The target is an acetyltransferase from Enterobacteriaceae.

Target sequence: MPELRDTGVRNVVCGENVVIYQPANLYDCQLGDNVFVGPFVEIQGNTRIGANSKIQSHTFICEYVTIGQRCFIGHGVMFANDLFREGKPNADRAS

Starting antibody Fv, numbered sequentially along each chain: VH: DVHLQESGPGLVKPSQSLSLTCYVTGYSITSNKQWTWIRQFPGNKLEWMGYITYDGRTTYNPSLKNRISITRDTSKNQFFLKLNSVTAEDTASYYCAATNTVSTARLLYWGQGTTLTVSS VL: QIVLTQSPAIMSASPGEKVTLTCSASSTIFSSFLYWYQQKPGSSPKLWIYSTSKLASGVPARFSGSGSGTSYSLTISSLEAEDGASYFCHQVNNNPYTFGGGTKLEIK

This is the structural model for those sequences.
Amino acid sequence: MPELRDTGVRNVVCGENVVIYQPANLYDCQLGDNVFVGPFVEIQGNTRIGANSKIQSHTFICEYVTIGQRCFIGHGVMFANDLFREGKPNADRAS
Amino acid sequence: DVHLQESGPGLVKPSQSLSLTCYVTGYSITSNKQWTWIRQFPGNKLEWMGYITYDGRTTYNPSLKNRISITRDTSKNQFFLKLNSVTAEDTASYYCAATNTVSTARLLYWGQGTTLTVSS
Amino acid sequence: QIVLTQSPAIMSASPGEKVTLTCSASSTIFSSFLYWYQQKPGSSPKLWIYSTSKLASGVPARFSGSGSGTSYSLTISSLEAEDGASYFCHQVNNNPYTFGGGTKLEIK
Repeated sequence: MPELRDTGVRNVVCGENVVIYQPANLYDCQLGDNVFVGPFVEIQGNTRIGANSKIQSHTFICEYVTIGQRCFIGHGVMFANDLFREGKPNADRAS
Repeated sequence: DVHLQESGPGLVKPSQSLSLTCYVTGYSITSNKQWTWIRQFPGNKLEWMGYITYDGRTTYNPSLKNRISITRDTSKNQFFLKLNSVTAEDTASYYCAATNTVSTARLLYWGQGTTLTVSS
Repeated sequence: QIVLTQSPAIMSASPGEKVTLTCSASSTIFSSFLYWYQQKPGSSPKLWIYSTSKLASGVPARFSGSGSGTSYSLTISSLEAEDGASYFCHQVNNNPYTFGGGTKLEIK
């Protein structure tokens, strides 16, 4: 029997007026003031989203990614390629 | 409304564990918030140690991860700090504190603090 | 970890003066995650400013905060005797959350 684990919002620190539409999988990340997160978004650990950014549905943000302020991230965008292409999920490109 | 008060032994010998209790009144620790431990060293430097959330999950300062444990007793509305293998460098005033919600990190509610000295 | 540097450790000023306290971060942080705490001797810290520029409840309007990136400041437009305290910047951008070493503001 496989072990089943739930998605959700855990250990997320938000600024003011943040909206997260469920279902979503966000963990160990920081969301600035007025950030919008659409449904079916995954944001992995050690990530930060700057204030006034909007993350549209079906976007994936891989660990150690930082999204700046006032960024509009369209639907279905993936921020995983650089990290996985290097094969170093714990690379020293934090911040 | 939310009131926090620390209690502990005051003195602990090197290599032993320190244990502190935070008594919480006016708010259930299972309703919301991050239930946090902060310490302040001689010389006034502050260190965030970690927290336990209203639903029981913990987050620790990595520098303490091998020595720290934050737990709670929901029936008594208390949460606890245990720090193993203490040295004189762990001498500090220890505060329990809480955020407004689990998703914020700004600490609005603070206890008075209790001094813990590590000395033989 | 992100190191927050507050220099000098002690600052003196007279009532009525404009005072600016600085906080320098070792790497870029978002302004949403930069706070200031005030602490008077014998008391616990109190949240003073959050999200760089938002005043906590009960904080007098003579206080303001600003900054971005690695450089942040707390300003008192016209110093009053009750403002004598230690002020600590604090970041929650990255685990571990860290405090600056504090600046003790002494009233002449």

All structures and binding outcomes here are computed predictions, not measurements.

## Trial 1: light F30Y

Light F30Y is predicted to be damaging. In the parent sequence, this CDR-L1 phenylalanine lies across target R48, I49, G50, T66, G68 and Q69. Tyrosine adds only a hydroxyl, yet the variant cannot be placed reliably on the target. The site may lack room or a partner for that polar group.

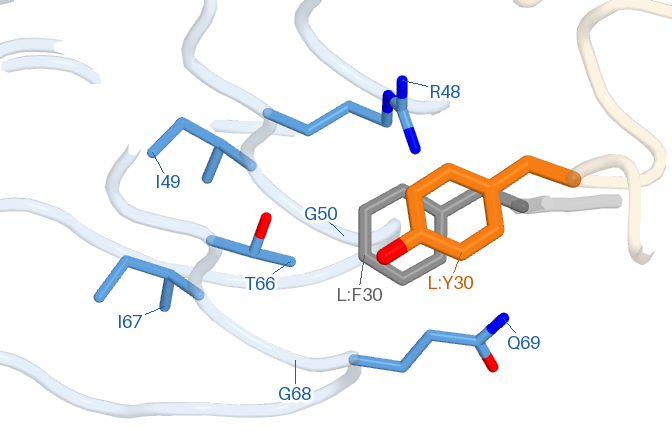
Light F30Y near target R48, I49, G50 and Q69, with the old side chain gray, the new one orange and target residues blue. Dashes in these pictures mark polar contacts in a single prediction; the text follows the consensus of the predictions, so the two can differ.

## Trial 2: heavy Y51T

With heavy Y51T, computed binding goes down. The CDR-H2 tyrosine hydrogen-bonds to target N11, while the variant's binding mode is too uncertain to read. Threonine also has a hydroxyl, but probably holds it too near the backbone to span the same gap.

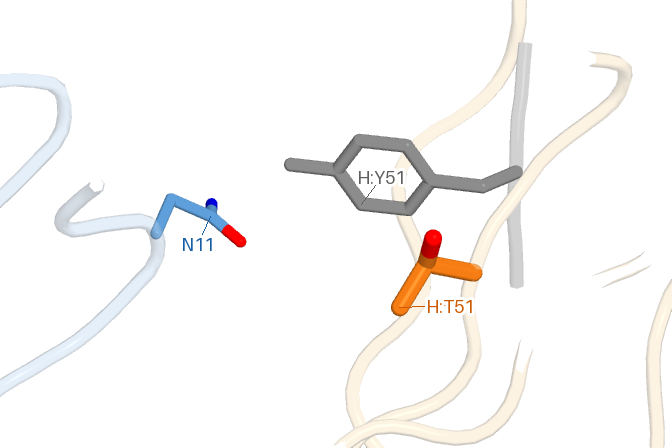
Heavy Y51T and target N11.

## Trial 3: heavy R57V + light N93D

Heavy R57V + light N93D outperforms the parent sequence in silico. Heavy R57 in CDR-H2 presses against target R10, one positive charge beside another, and valine removes that pairing without forming a lasting contact here. In CDR-L3, light N93 makes a backbone hydrogen bond to target R48, whereas aspartate rests against R48 and forms a salt bridge.

Both changes suit a positively charged surface, though their contributions cannot be separated. Both are carried forward.

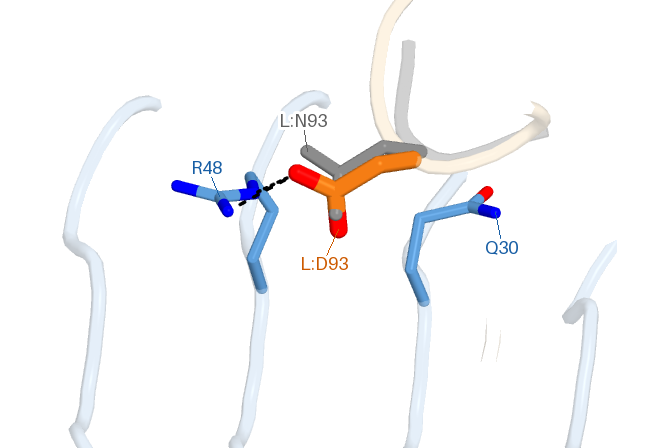
Light N93D with target Q30 and R48.

## Trial 4: light I29E

Light I29E is expected to be a much weaker binder. The CDR-L1 isoleucine only grazes target R48, and no dependable complex emerges with glutamate. So small a contact does not explain the loss. I29 may instead support the loop that presents light F30, a hydrophobic role poorly suited to a charged side chain.

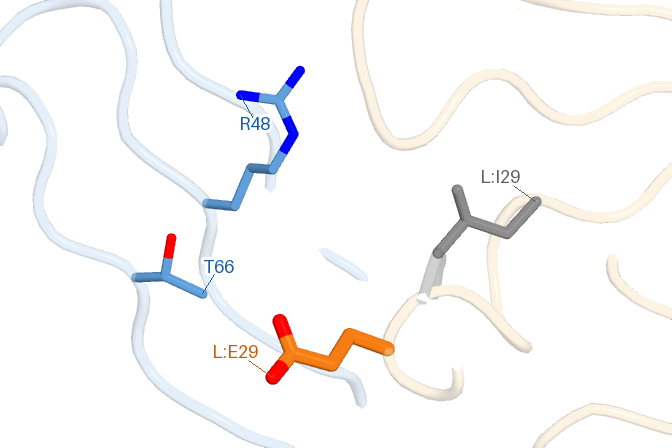
Light I29E with target R48 and T66.

## Trial 5: light F30L

The light F30L variant underperforms in silico. Leucine still meets target R48 and G50, but gives up the phenylalanine's contacts with I49, T66 and Q69. Hydrophobicity alone seems insufficient, perhaps because a flat ring covers this patch better than a branched chain.

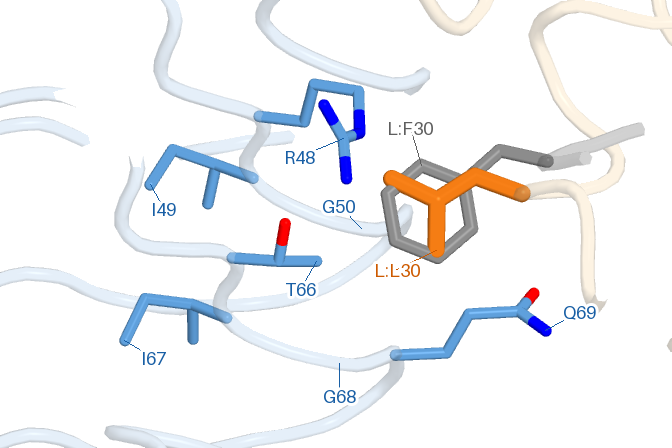
Light F30L beside target R48, I49, G50, T66 and Q69.

## Trial 6: heavy S103N

Heavy S103N is predicted to be advantageous. The CDR-H3 serine sits against target C14, and their backbones share a hydrogen bond. Asparagine preserves that bond and adds one to the backbone of target V12. Its longer side chain apparently engages more of this strand, and the mutation joins the parent sequence.

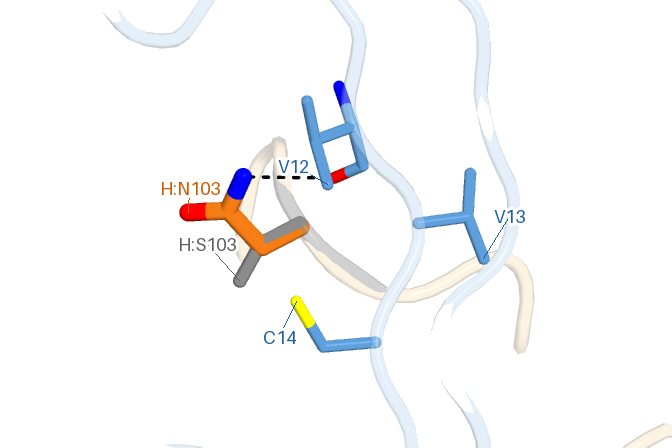
Heavy S103N along target V12, V13 and C14.

## Trial 7: light F30I

Computed binding falls with light F30I. Like leucine, isoleucine reaches only target R48 and G50, leaving the rest of the phenylalanine's patch uncovered. A new hydrogen bond between light S51 and target D33 does not make up the difference, which again points to the value of the ring's shape.

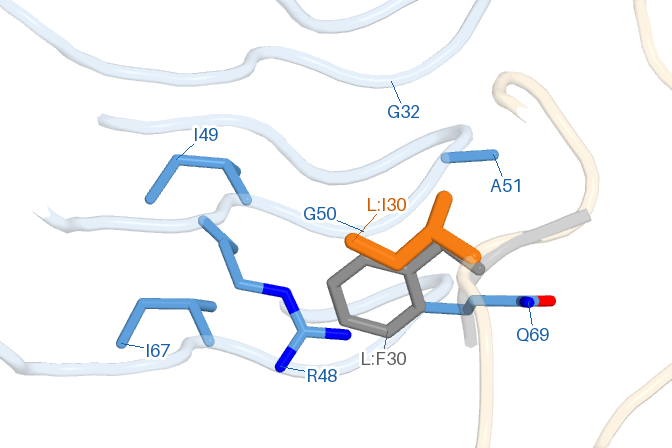
Light F30I near target R48, I49, G50 and Q69.

## Trial 8: heavy N103S + light F30D

Heavy N103S + light F30D is predicted to be severely damaging. Serine keeps the backbone bond to target C14 but loses the bond to V12. Aspartate replaces the ring's broad contact with glancing ones at target G32, G50, A51 and Q69.

New contacts elsewhere, including light F33 against target C14, do not compensate. Trial 6 suggests that the return to serine costs something, and putting a charge in place of the ring probably adds to the loss.

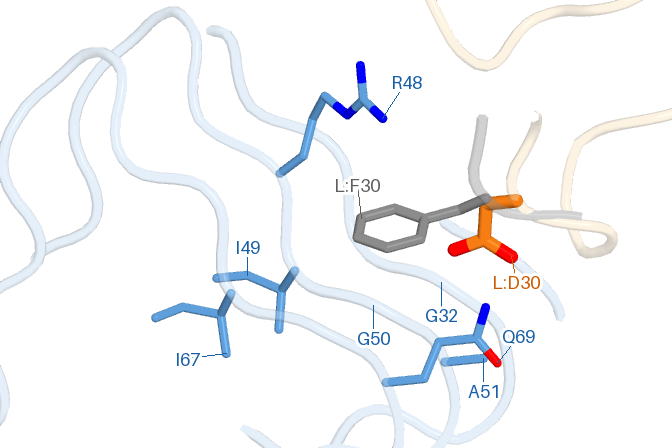
Light F30D near target G32, G50, A51 and Q69.

## Trial 9: light D93F

Light D93F makes computed binding drop sharply. The aspartate forms a salt bridge with target R48, and the variant has no convincing bound arrangement. Aromatic rings can stack on arginine, but here the lost charge, the added bulk or both seem to outweigh that possibility.

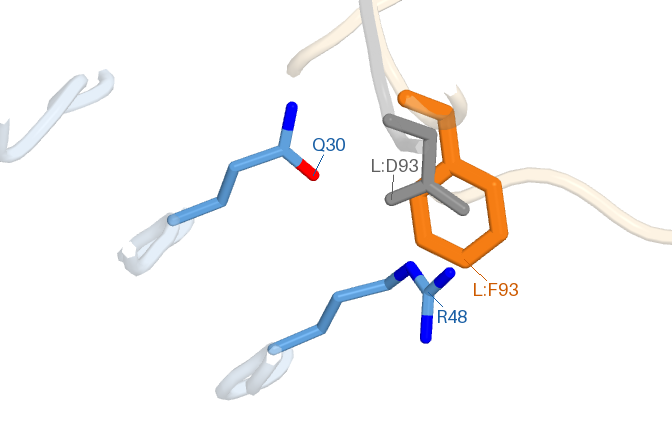
Light D93F with target Q30 and R48.

## Trial 10: light F33V

Light F33V underperforms by a wide margin in silico. This CDR-L1 ring nestles against target Q30, L31 and G32, and with valine the model cannot settle on a complex. The short side chain probably leaves a gap where the ring meets the end of the target strand.

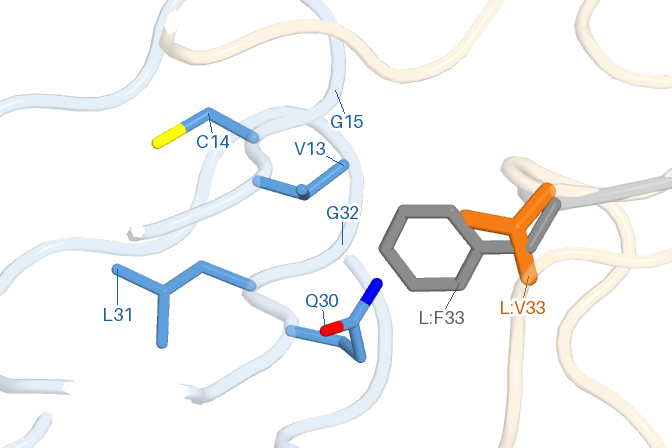
Light F33V, laid onto the earlier design's pose, near target Q30, L31 and G32.

## Trial 11: light N94Q

Light N94Q is expected to be a stronger binder. Asparagine at this CDR-L3 position only brushes target R48, whereas glutamine lies firmly against it. The extra methylene plausibly supplies the reach while keeping a neutral, polar tip beside the arginine. Q94 is carried forward.

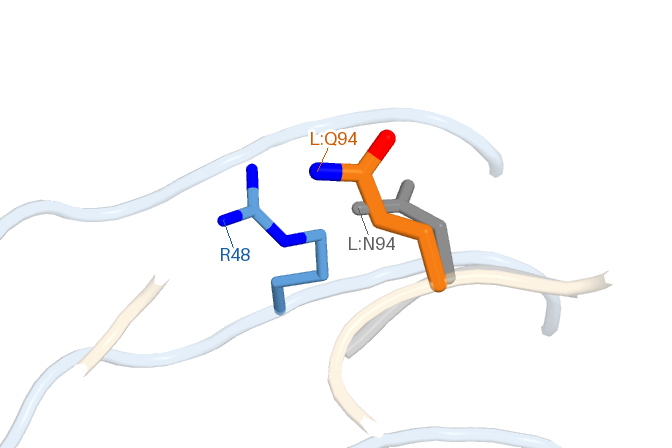
Light N94Q and target R48.

## Trial 12: heavy N103F + heavy T104Y

With heavy N103F + heavy T104Y, computed binding goes up. Phenylalanine gives up the hydrogen bond to target V12, keeps the backbone bond to C14, and leans on V9 and C14. Tyrosine turns the threonine's faint contact with target V13 and C14 into a firm one with C14, which light F33 now touches too.

Covering these nonpolar residues appears to be worth more than the lost bond, although this trial cannot say which ring matters. Both enter the parent sequence.

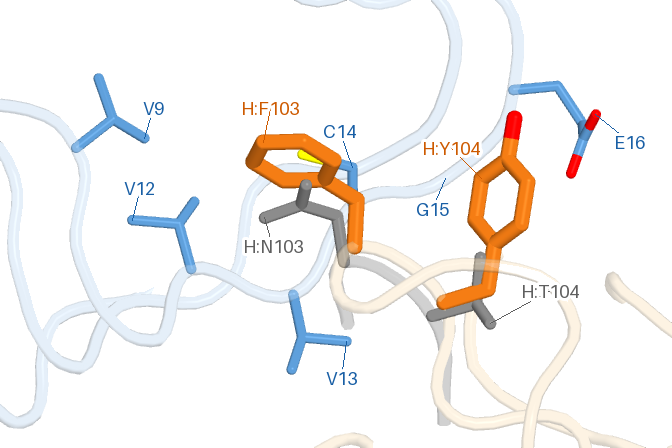
Heavy N103F + heavy T104Y beside target V9, V12, V13 and C14.

## Trial 13: heavy Y104T + heavy R106K

Heavy Y104T + heavy R106K is predicted to be tolerated, with about the same binding. Threonine returns to skimming target V13 and C14, while lysine preserves the salt bridge from CDR-H3 to target E16. Heavy F103 loses touch with target V9, and light S32 gains packing against target D33.

Unless these effects cancel, neither the tyrosine nor the V9 contact is essential. The parent sequence stays as it is.

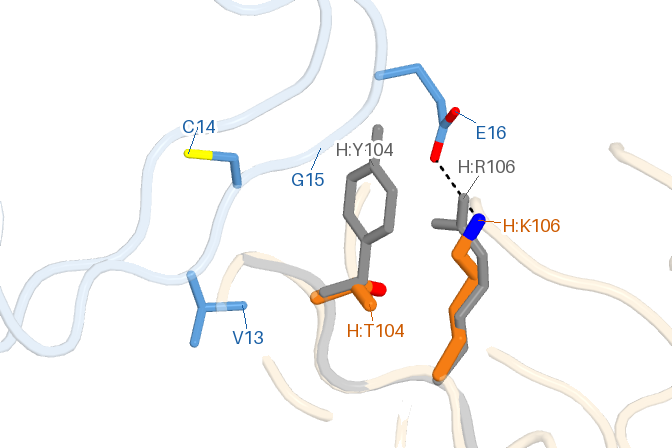
Heavy Y104T + heavy R106K with target V13, C14 and E16.

## Trial 14: heavy R106K + light S31G

Heavy R106K + light S31G leaves computed binding essentially unchanged. Lysine again pairs with target E16, and neither serine nor glycine at light 31 in CDR-L1 holds a contact with the target. Light F33 picks up target V13, while heavy V57 loses a contact it has acquired with target N11.

Either positive side chain seems to serve at heavy 106. With no gain, neither mutation is kept.

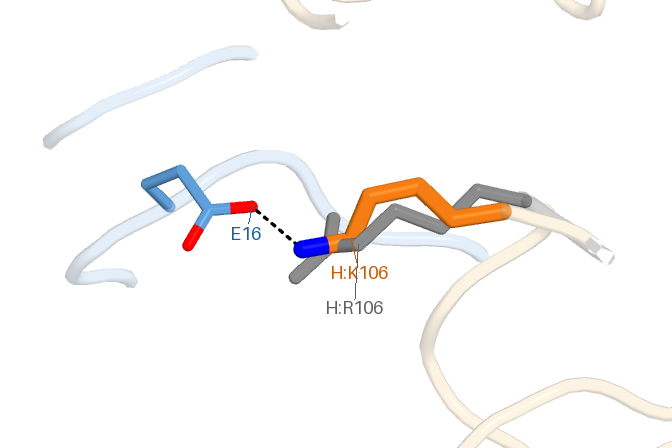
Heavy R106K and target E16.

## Trial 15: heavy F103S + heavy Y104T

The heavy F103S + heavy Y104T variant is expected to be a far weaker binder. Serine retains the backbone bond and some contact with target C14 but misses V9, and threonine only skims V13 and C14. Light F33 also leaves target C14, and light S51 loses its bond to target D33.

Since Y104T is tolerated in trial 13, the comparison points to F103 as the more important ring. That remains an inference, as the earlier variant also carries R106K and the rings may cover for each other.

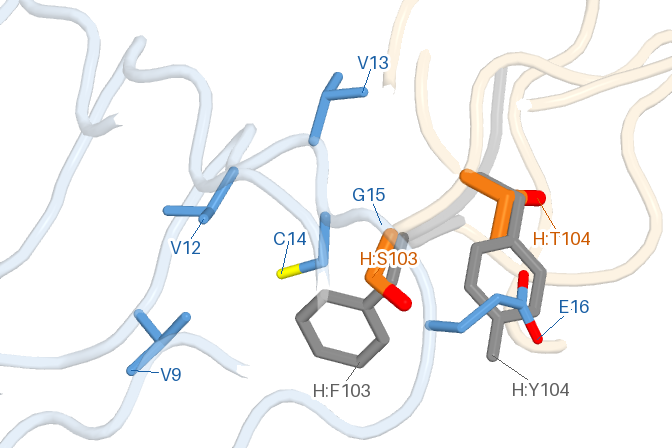
Heavy F103S + heavy Y104T beside target V9, V13 and C14.

## Trial 16: heavy R106I + light F30W

Heavy R106I + light F30W is predicted to be highly damaging. Isoleucine forfeits the salt bridge to target E16 and offers nothing in its place. Tryptophan still covers target R48, I49, G50 and T66, but not Q69. Nearby, light S32 loses its contact with target G32 and its hydrogen bonds to D33, while light D93 gains a backbone bond to target Q30.

The larger ring may displace CDR-L1, but its effect cannot be separated from that of the lost charge.

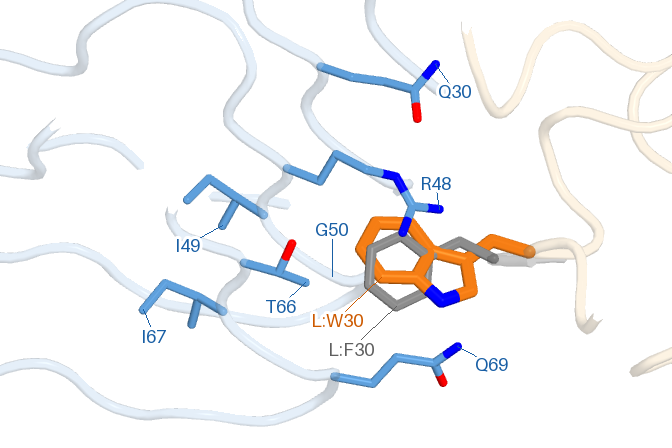
Light F30W near target R48, I49, G50, T66 and Q69.

## Trial 17: light F30S

Computed binding declines with light F30S. Serine maintains no contact with the patch from target R48 to Q69 that the ring covers. Light F33 gains target G15 and light D93 forms a backbone bond to target Q30, without restoring performance. Taken together, the substitutions at light 30 suggest a close match to phenylalanine's size, flatness and nonpolar edge.

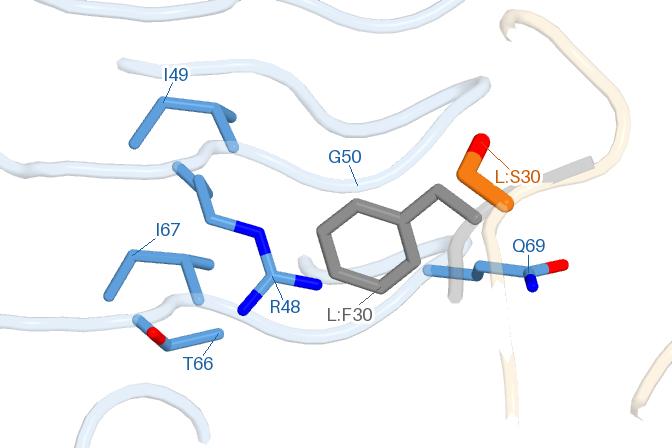
Light F30S beside target R48, I49, G50, T66 and Q69.

## Trial 18: heavy A105Y

Heavy A105Y underperforms badly in silico. The CDR-H3 alanine scarcely reaches target V13, whereas tyrosine sits against it, and heavy Y104 gains a contact with target G15. These added contacts do not explain the result. The ring may strain the loop or crowd the interface, a reminder that more contact need not mean a better fit.

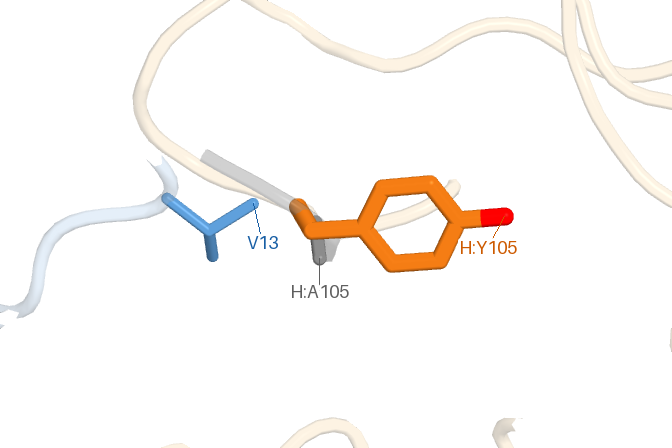
Heavy A105Y and target V13.

## What the predictions favor

The best design comes from trial 12 and differs from the start by heavy R57V + S103F + T104Y and light N93D + N94Q. It is predicted to bind far better than the starting design, with moderate confidence in the modelled interface.

Final sequence: VH: DVHLQESGPGLVKPSQSLSLTCYVTGYSITSNKQWTWIRQFPGNKLEWMGYITYDGVTTYNPSLKNRISITRDTSKNQFFLKLNSVTAEDTASYYCAATNTVFYARLLYWGQGTTLTVSS VL: QIVLTQSPAIMSASPGEKVTLTCSASSTIFSSFLYWYQQKPGSSPKLWIYSTSKLASGVPARFSGSGSGTSYSLTISSLEAEDGASYFCHQVDQNPYTFGGGTKLEIK

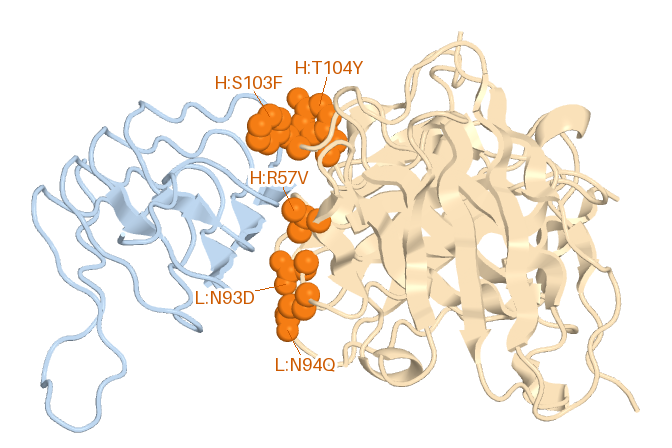
The final complex, with the target pale blue, the binder pale orange and side chains that differ from the start as orange spheres.

The predictions favor aromatic rings at particular sites: phenylalanine at light 30 over target R48, I49, G50, T66 and Q69, at light 33 against target C14 and Q30 to G32, and at heavy 103, where the backbone also bonds to target C14. Tyrosine at heavy 104 appears optional.

Around these rings, they favor complementary charges and polar groups with enough reach. Target R48 suits aspartate at light 93 with glutamine at light 94, and target E16 suits arginine or lysine at heavy 106. Heavy Y51 and T59 hydrogen-bond to target N11, and light S32 and S51 to target D33, though only Y51 among these is tested by mutation.

The predictions argue against replacing light F30, shortening light F33 or heavy Y51, putting glutamate at light 29, and placing a bulky ring at light 93 or heavy 105. Less directly, since the evidence comes from paired mutations, they also discourage a positive charge at heavy 57 beside target R10 and the loss of one at heavy 106.